# Nanobody substitutions against a gamma-glutamylcyclotransferase family protein

Our target is a gamma-glutamylcyclotransferase family protein from Nautiliaceae: MTVFVYGSLKQNKKLHDFLKNAEFLGKAVTCKKYPLILSPSGWYPYLLNIPNTGFNIKGEVYKINYNLLKKLDRLEEVPFYYKRKRICVKINSKSISAWVYFYAGNKKFLVKDLIEEF

Our starting nanobody, numbered sequentially along its chain: QVQLVESGGGLVQPGGSLRLSCAASGFTFSNYEMYWVRQAPGKGPEWLSHMTPKGGYTKYTDSVKGRFTISRDNAKNTLYLQMNSLKPDDTAVYYCVADGPGSPYDYYWGQGTQVTVSS

Folding the sequences together gives this model.
Amino acid sequence: MTVFVYGSLKQNKKLHDFLKNAEFLGKAVTCKKYPLILSPSGWYPYLLNIPNTGFNIKGEVYKINYNLLKKLDRLEEVPFYYKRKRICVKINSKSISAWVYFYAGNKKFLVKDLIEEF
Amino acid sequence: QVQLVESGGGLVQPGGSLRLSCAASGFTFSNYEMYWVRQAPGKGPEWLSHMTPKGGYTKYTDSVKGRFTISRDNAKNTLYLQMNSLKPDDTAVYYCVADGPGSPYDYYWGQGTQVTVSS
Repeated sequence: MTVFVYGSLKQNKKLHDFLKNAEFLGKAVTCKKYPLILSPSGWYPYLLNIPNTGFNIKGEVYKINYNLLKKLDRLEEVPFYYKRKRICVKINSKSISAWVYFYAGNKKFLVKDLIEEF
Repeated sequence: QVQLVESGGGLVQPGGSLRLSCAASGFTFSNYEMYWVRQAPGKGPEWLSHMTPKGGYTKYTDSVKGRFTISRDNAKNTLYLQMNSLKPDDTAVYYCVADGPGSPYDYYWGQGTQVTVSS
């Protein structure tokens, strides 16, 4: 199974060690636009499940097993903090389905604060 | 309706310790990520620490790492900051900040508690 990561789990980001043993499949972009915003401190981003708003989000795709998926769900405090959903992402112009963690609640944002990549 | 009330500040000598508390009400505390922020006179706000809604992950700015510990008790709707090895540079007003579902653009802020580190 595959996961798309856009924030602290990316290469050279604070939480990447969780994926150190996962197979990197490539850099990817979401097929649909989504709002991506920074946390108050700027230390973490939130991805909002509001399709067709914001940007096609740049990130990374990894091949993972069930044990790692459960570990990521615990890290993201599913379902209260984040919720996991399968979305379309593109790697080298090829579309695949990958798990992504969306912020679980509503969040207000300004259009000027939307970002394409963390 | 939403309230965040900091307490536990005061005057302490260098090398001393303080424990700050932040009592929360008017929202589902266990769904909110929490921050400690301080503001010294004439300076901008400094984001010190972050804790996830269920307490599974924490982060600290470099200036406090190893000296300060963030914790939360979701049953008591309370956030804590244990501050050890205090320095004069830690003198500031300390705020707790809540961010979560339905929060405003500028988040929920407490009124702050003063910490003064002086001999």

Every structure and binding outcome here is a computed prediction, with no measurement behind it.

## Step 1: D99E and S103G

We begin in CDR3 with D99E and S103G, and predicted binding is sharply reduced. Like the aspartate before it, the binder's Glu99 hydrogen-bonds to target Tyr46 and forms a salt bridge with target Lys107, while position 103 stays at the margin. The loop even gains backbone hydrogen bonds, so the contacts don't explain the drop. The starting design remains the current lead.

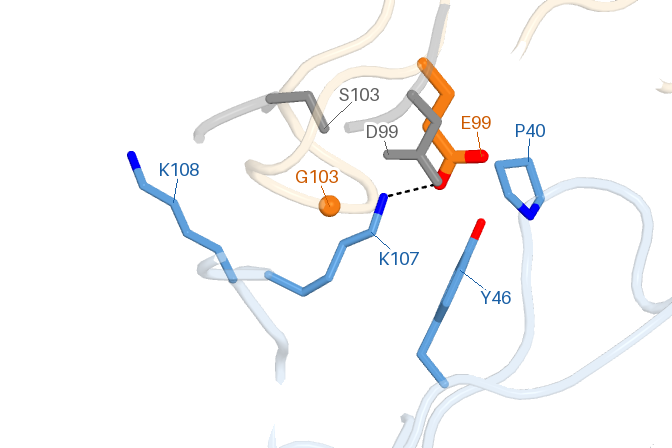
D99E and S103G near target Pro40, Tyr46, Lys107 and Lys108, with old side chains gray, new ones orange and target residues blue. Here and below, any dashes link polar atoms that lie close in one sampled model; the text counts only contacts that most of the models share.

## Step 2: S103D and Y105P

Staying in CDR3, we try S103D with Y105P, which scores below the current lead. The binder's Asp103 finds no lasting partner. Its Tyr105 had rested against target Phe109 and Leu110, whereas proline meets target Asn106, Lys107 and Lys108. Leaving that hydrophobic patch may be costly, though we can't separate the two substitutions.

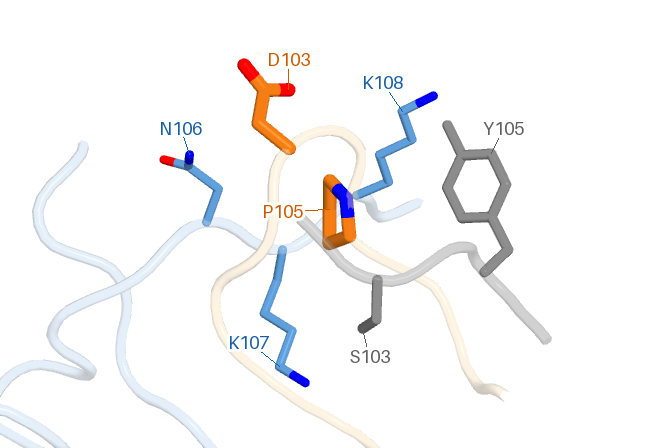
S103D and Y105P near target Asn106, Lys107 and Lys108, with the old binder laid onto the new pose.

## Step 3: E33Q and Y105W

Next come E33Q in CDR1 and Y105W in CDR3. Together they rank far lower. Glutamine keeps the glutamate's hydrogen bonds to target Tyr46 and Tyr81, and tryptophan still lies against target Phe109 and Leu110. The contacts offer little explanation, although a neutral amide generally accepts hydrogen bonds less strongly than a carboxylate.

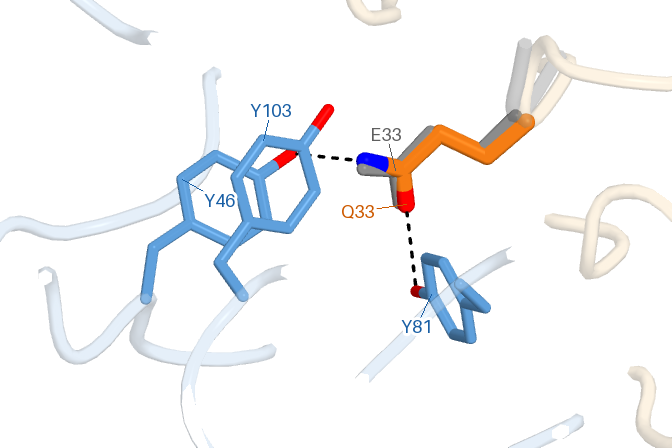
E33Q beside target Tyr46, Tyr81 and Tyr103.

## Step 4: Y57E and P101V

Combining Y57E in CDR2 with P101V in CDR3 is predicted to be very harmful. In the current lead, Tyr57 touches target Leu15 and Pro101 touches target Gly105. The variant cannot be placed on the target with confidence, so we have no new contacts to interpret.

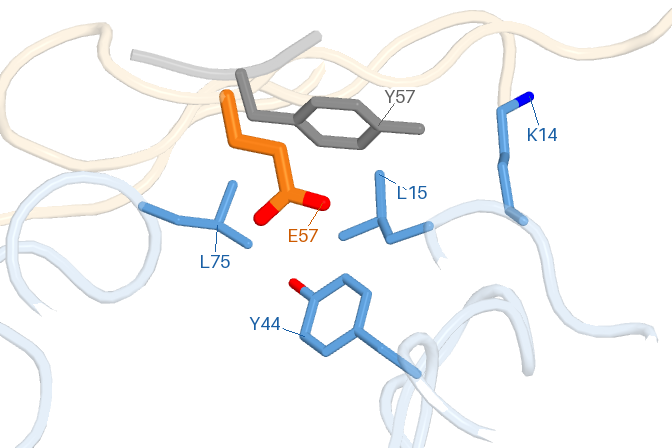
Y57E with target Lys14, Leu15, Tyr44 and Leu75.

## Step 5: K59R

With K59R alone, in CDR2, predicted binding is improved. Lysine lay against target Trp43, and arginine reaches both Trp43 and Tyr44. The charge is the same, so the benefit plausibly comes from the flat guanidinium group, which suits aromatic neighbours and offers more ways to hydrogen-bond. We carry this design forward as the current lead.

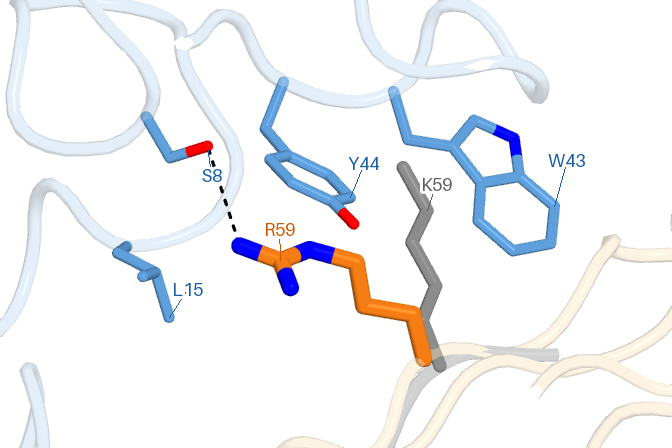
K59R among target Ser8, Leu15, Trp43 and Tyr44.

## Step 6: Y105W

Now we take Y105W by itself, and it scores below the current lead. In the lead's model, Tyr105 sits against target Phe109, Leu110 and Asp113, and hydrogen-bonds to that aspartate. Tryptophan keeps only Leu110. This site seems to favor a ring tipped with a hydroxyl over a larger aromatic surface.

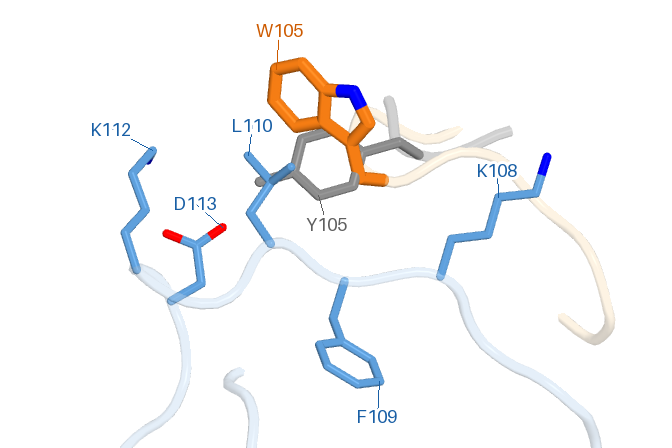
Y105W beside target Lys108, Phe109, Leu110, Lys112 and Asp113.

## Step 7: P53M

P53M, in CDR2, is predicted to destabilize the complex considerably. Methionine retains proline's contact with target Tyr81 and adds a backbone hydrogen bond to target Glu77, so lost contacts aren't the explanation. Perhaps proline's constrained backbone helps hold the loop in shape.

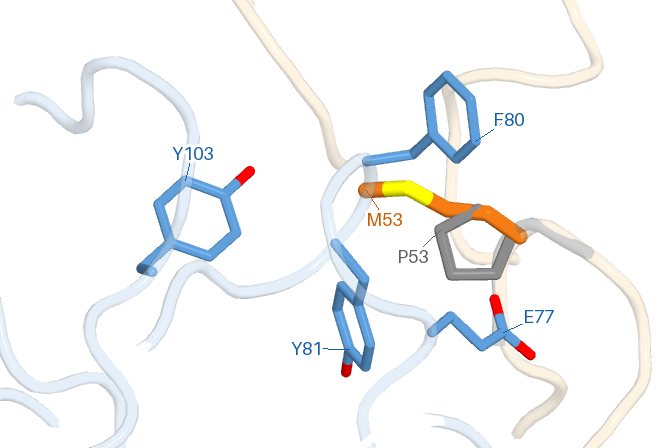
P53M near target Glu77, Phe80, Tyr81 and Tyr103.

## Step 8: E33I and G56H

Here we pair E33I in CDR1 with G56H in CDR2, and the design ranks lower. The current lead's Glu33 hydrogen-bonds to three target tyrosines, Tyr44, Tyr46 and Tyr81. Isoleucine touches all three but can bond to none, and the binder's His50 also loses its hydrogen bond to Tyr44. The new His56 bonds to the backbone of target Arg74, which may be too little compensation.

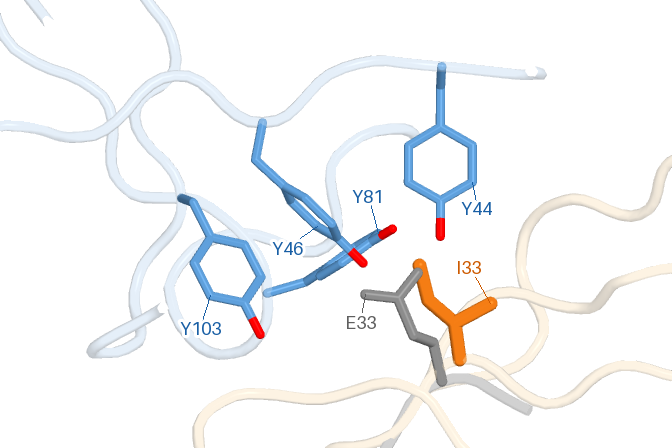
E33I among target Tyr44, Tyr46, Tyr81 and Tyr103.

## Step 9: E33W and Y105P

Under E33W and Y105P, predicted binding is greatly reduced. The binder shifts on the target. Of the three target tyrosines, tryptophan touches only Tyr81, and proline trades target Phe109, Leu110 and Asp113 for Lys108. The binder's Thr52 also loses its hydrogen bond to target Glu77. With two anchoring points disturbed, we can't apportion the loss.

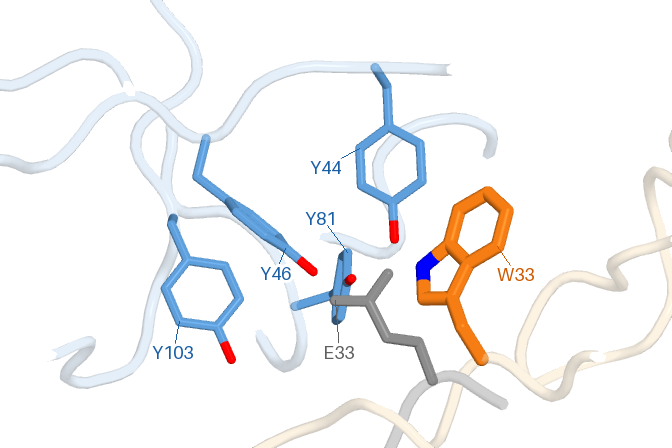
E33W with target Tyr44, Tyr46, Tyr81 and Tyr103.

## Step 10: T52N and P101L

T52N in CDR2 and P101L in CDR3 together score far below the current lead. Threonine's hydroxyl bonded to target Glu77, but asparagine bonds to the backbone of target Leu75 instead. Binder position 101 goes from grazing target Tyr103 to having no consistent contact. Either the redirected bond or a loosened CDR3 could be responsible.

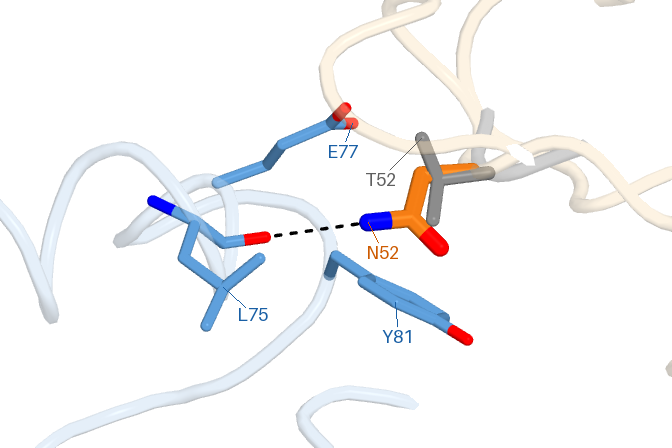
T52N near target Leu75, Glu77 and Tyr81.

## Step 11: E33M

On its own, E33M is predicted to be harmful. Methionine lies against target Tyr44 and Tyr81, but all three of the glutamate's hydrogen bonds disappear. The binder's His50 loses its bond to Tyr44, and its Arg59 loses contact with that ring. This single substitution suggests that the tyrosine cluster needs a hydrogen-bond acceptor, and that hydrophobic contact is a poor replacement.

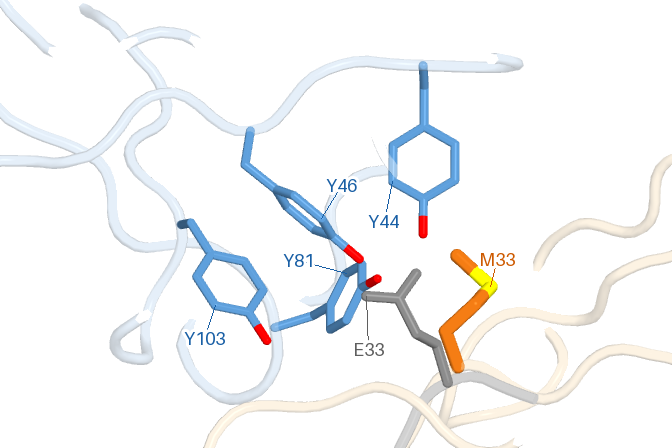
E33M among target Tyr44, Tyr46, Tyr81 and Tyr103.

## Step 12: R59I

Returning to CDR2, we try R59I, and it ranks lower. Isoleucine still touches target Trp43 and Tyr44 and adds target Lys14, so the contacts alone don't account for this. One possibility is that a branched, wholly nonpolar side chain is poorly suited to a spot beside a charged lysine.

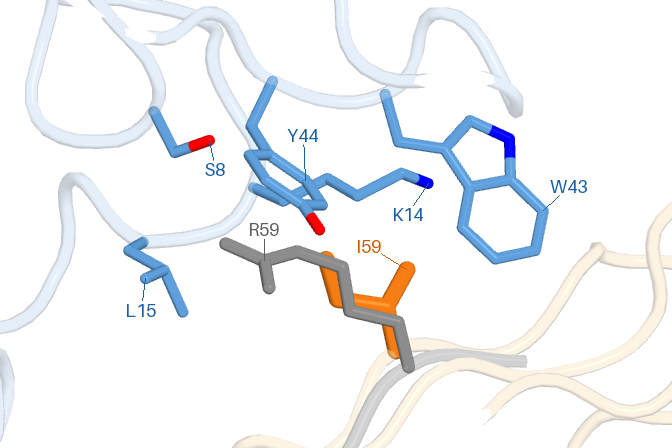
R59I with target Ser8, Lys14, Leu15, Trp43 and Tyr44.

## Step 13: E33Y and K54R

E33Y in CDR1 with K54R in CDR2 is predicted to destabilize the complex severely. Arginine reproduces lysine's contacts with target Glu77 and Phe80. Tyrosine, despite its hydroxyl, makes none of the glutamate's hydrogen bonds and loses touch with target Tyr46. That makes binder position 33 the likelier cause, though this pair can't prove it.

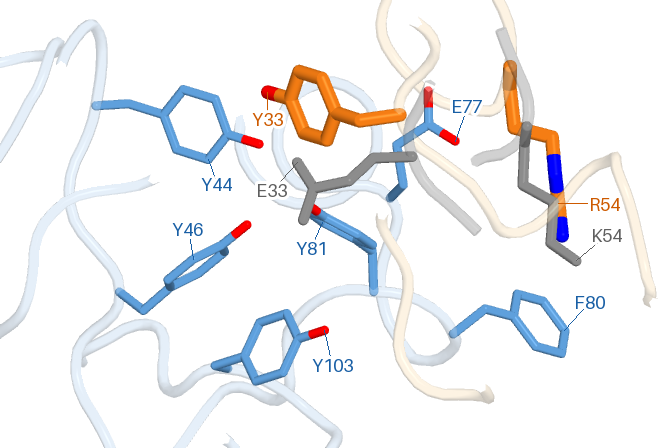
E33Y and K54R near target Tyr44, Tyr46, Glu77, Phe80, Tyr81 and Tyr103.

## Step 14: R59N

With R59N, predicted binding is essentially unchanged. Asparagine stays against target Trp43, gives up target Tyr44 and gains a hydrogen bond to target Lys14. The exchange appears roughly even, so a positive charge seems dispensable here. The current lead keeps its arginine.

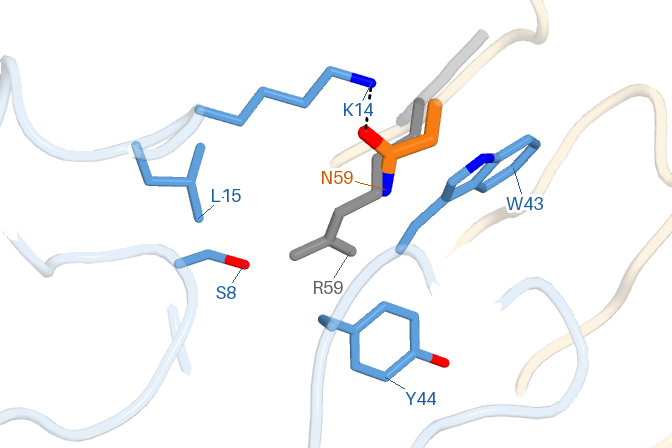
R59N with target Ser8, Lys14, Leu15, Trp43 and Tyr44.

## Step 15: E33M and Y107E

We revisit E33M, now alongside Y107E in CDR3, and the pair scores below the current lead. Methionine again forfeits the hydrogen bonds to the target tyrosines. The binder's Glu107 touches target Pro40, as its tyrosine did. Since E33M was already unfavorable alone, we learn little about Y107E.

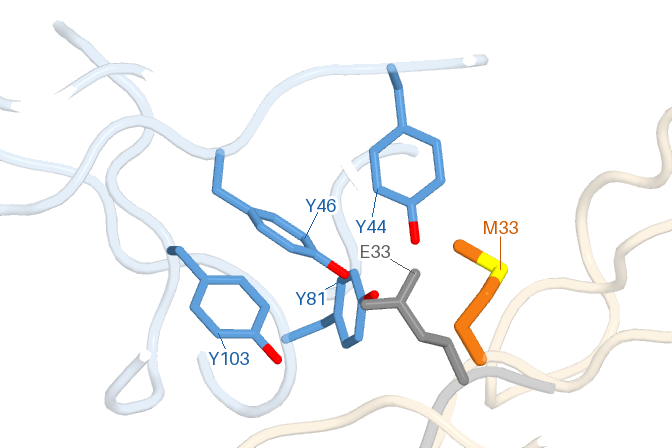
E33M beside target Tyr44, Tyr46, Tyr81 and Tyr103.

## Step 16: P104G and Y107Q

Two CDR3 substitutions, P104G and Y107Q, give a design that ranks higher. The binder's Pro104 had no regular partner, and glycine just brushes target Lys107 and Lys108. Glutamine maintains the contact with target Pro40, which the binder's Asp99 now touches too. A more flexible loop may settle more comfortably, but neither substitution can be credited alone. Both join K59R in the current lead.

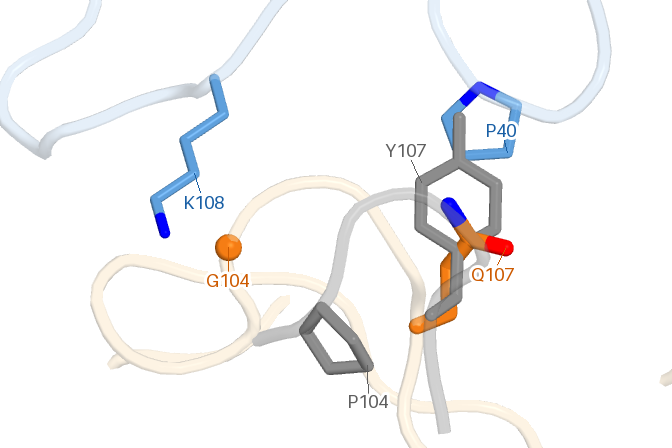
P104G and Y107Q near target Pro40 and Lys108.

## Step 17: P53I

P53I, back in CDR2, is predicted to be harmful. Isoleucine keeps target Tyr81, adds target Phe80 and makes a backbone hydrogen bond to target Glu77. Meanwhile, the binder's Arg59 loses target Tyr44 and a hydrogen bond it makes to target Ser8 in the current lead. As with methionine, extra local contact doesn't help, consistent with a structural role for proline.

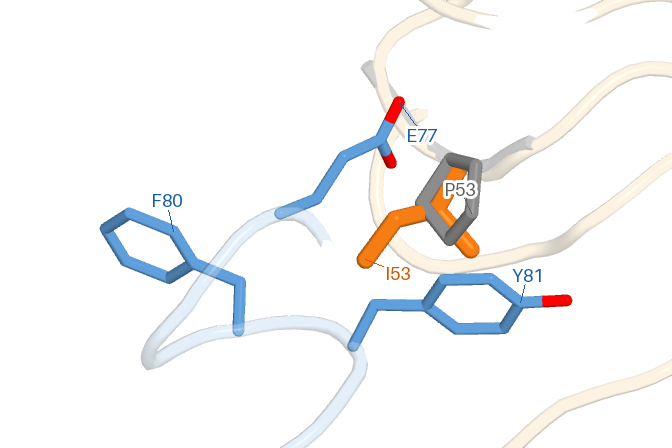
P53I beside target Glu77, Phe80 and Tyr81.

## Step 18: N31W and G55V

When we introduce N31W in CDR1 and G55V in CDR2, predicted binding is reduced. Binder position 31 has no stable target contact before or after. Glycine only skimmed target Glu77, and valine bonds to it through the backbone. However, the binder's Lys54 leaves target Phe80, and its Arg59 leaves target Ser8 and Tyr44. A branched residue may strain this turn, though the tryptophan could also contribute.

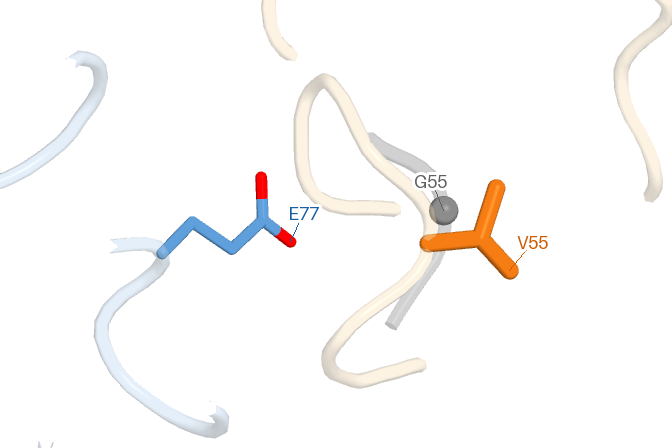
G55V next to target Glu77.

## Step 19: G100Y

G100Y, in CDR3, scores below the current lead. Like glycine, tyrosine makes only glancing contact with target Tyr103 and Lys107. Its neighbours pay a price: the binder's Asp99 loses its hydrogen bond to target Tyr46, and its Tyr105 loses target Leu110. The added bulk probably displaces the loop.

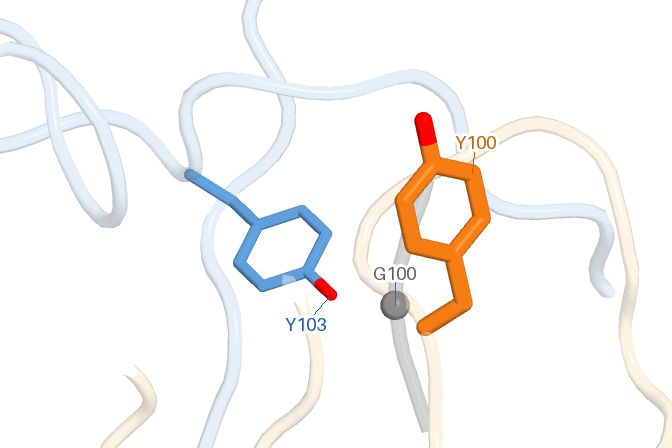
G100Y next to target Tyr103.

## The resulting design and the target's preferences

The best design overall comes from step 16 and carries K59R, P104G and Y107Q. It ranks higher than the start, and its interface is predicted with confidence: QVQLVESGGGLVQPGGSLRLSCAASGFTFSNYEMYWVRQAPGKGPEWLSHMTPKGGYTRYTDSVKGRFTISRDNAKNTLYLQMNSLKPDDTAVYYCVADGPGSGYDQYWGQGTQVTVSS

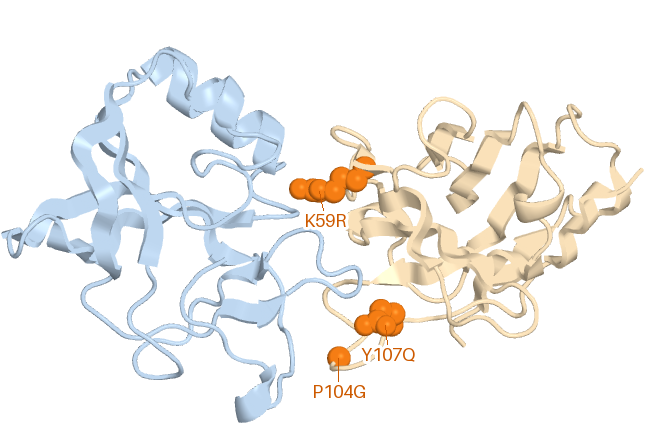
The whole final complex, with the target pale blue, the binder pale orange and side chains that differ from the start as orange spheres.

So what does this target want? The predictions favor hydrogen-bonding partners for its tyrosines, above all glutamate at binder position 33, facing target Tyr44, Tyr46 and Tyr81. Every design that replaces it ranks lower, although only methionine was tested alone. The binder's Tyr35 and His50 also bond to Tyr44, and its Asp99 links target Tyr46 and Lys107.

In CDR2, the models favor arginine at 59, beside target Ser8, Trp43 and Tyr44. Asparagine does about as well, while lysine and isoleucine do less well. They also favor proline at 53, within a stretch where the binder's Thr52, Lys54 and Gly56 hold target Glu77.

In CDR3, they favor tyrosine at 105, combining contact with target Phe109 and Leu110 with a hydrogen bond to target Asp113. Glycine suits position 100, and Gly104 with Gln107 is favored as a pair.

What the predictions discourage is trading those hydrogen bonds for hydrophobic bulk, replacing the binder's Pro53 or crowding its loop glycines. Extra contacts often accompany weaker predicted binding here, so check what each substitution does to the bonds its neighbours already make.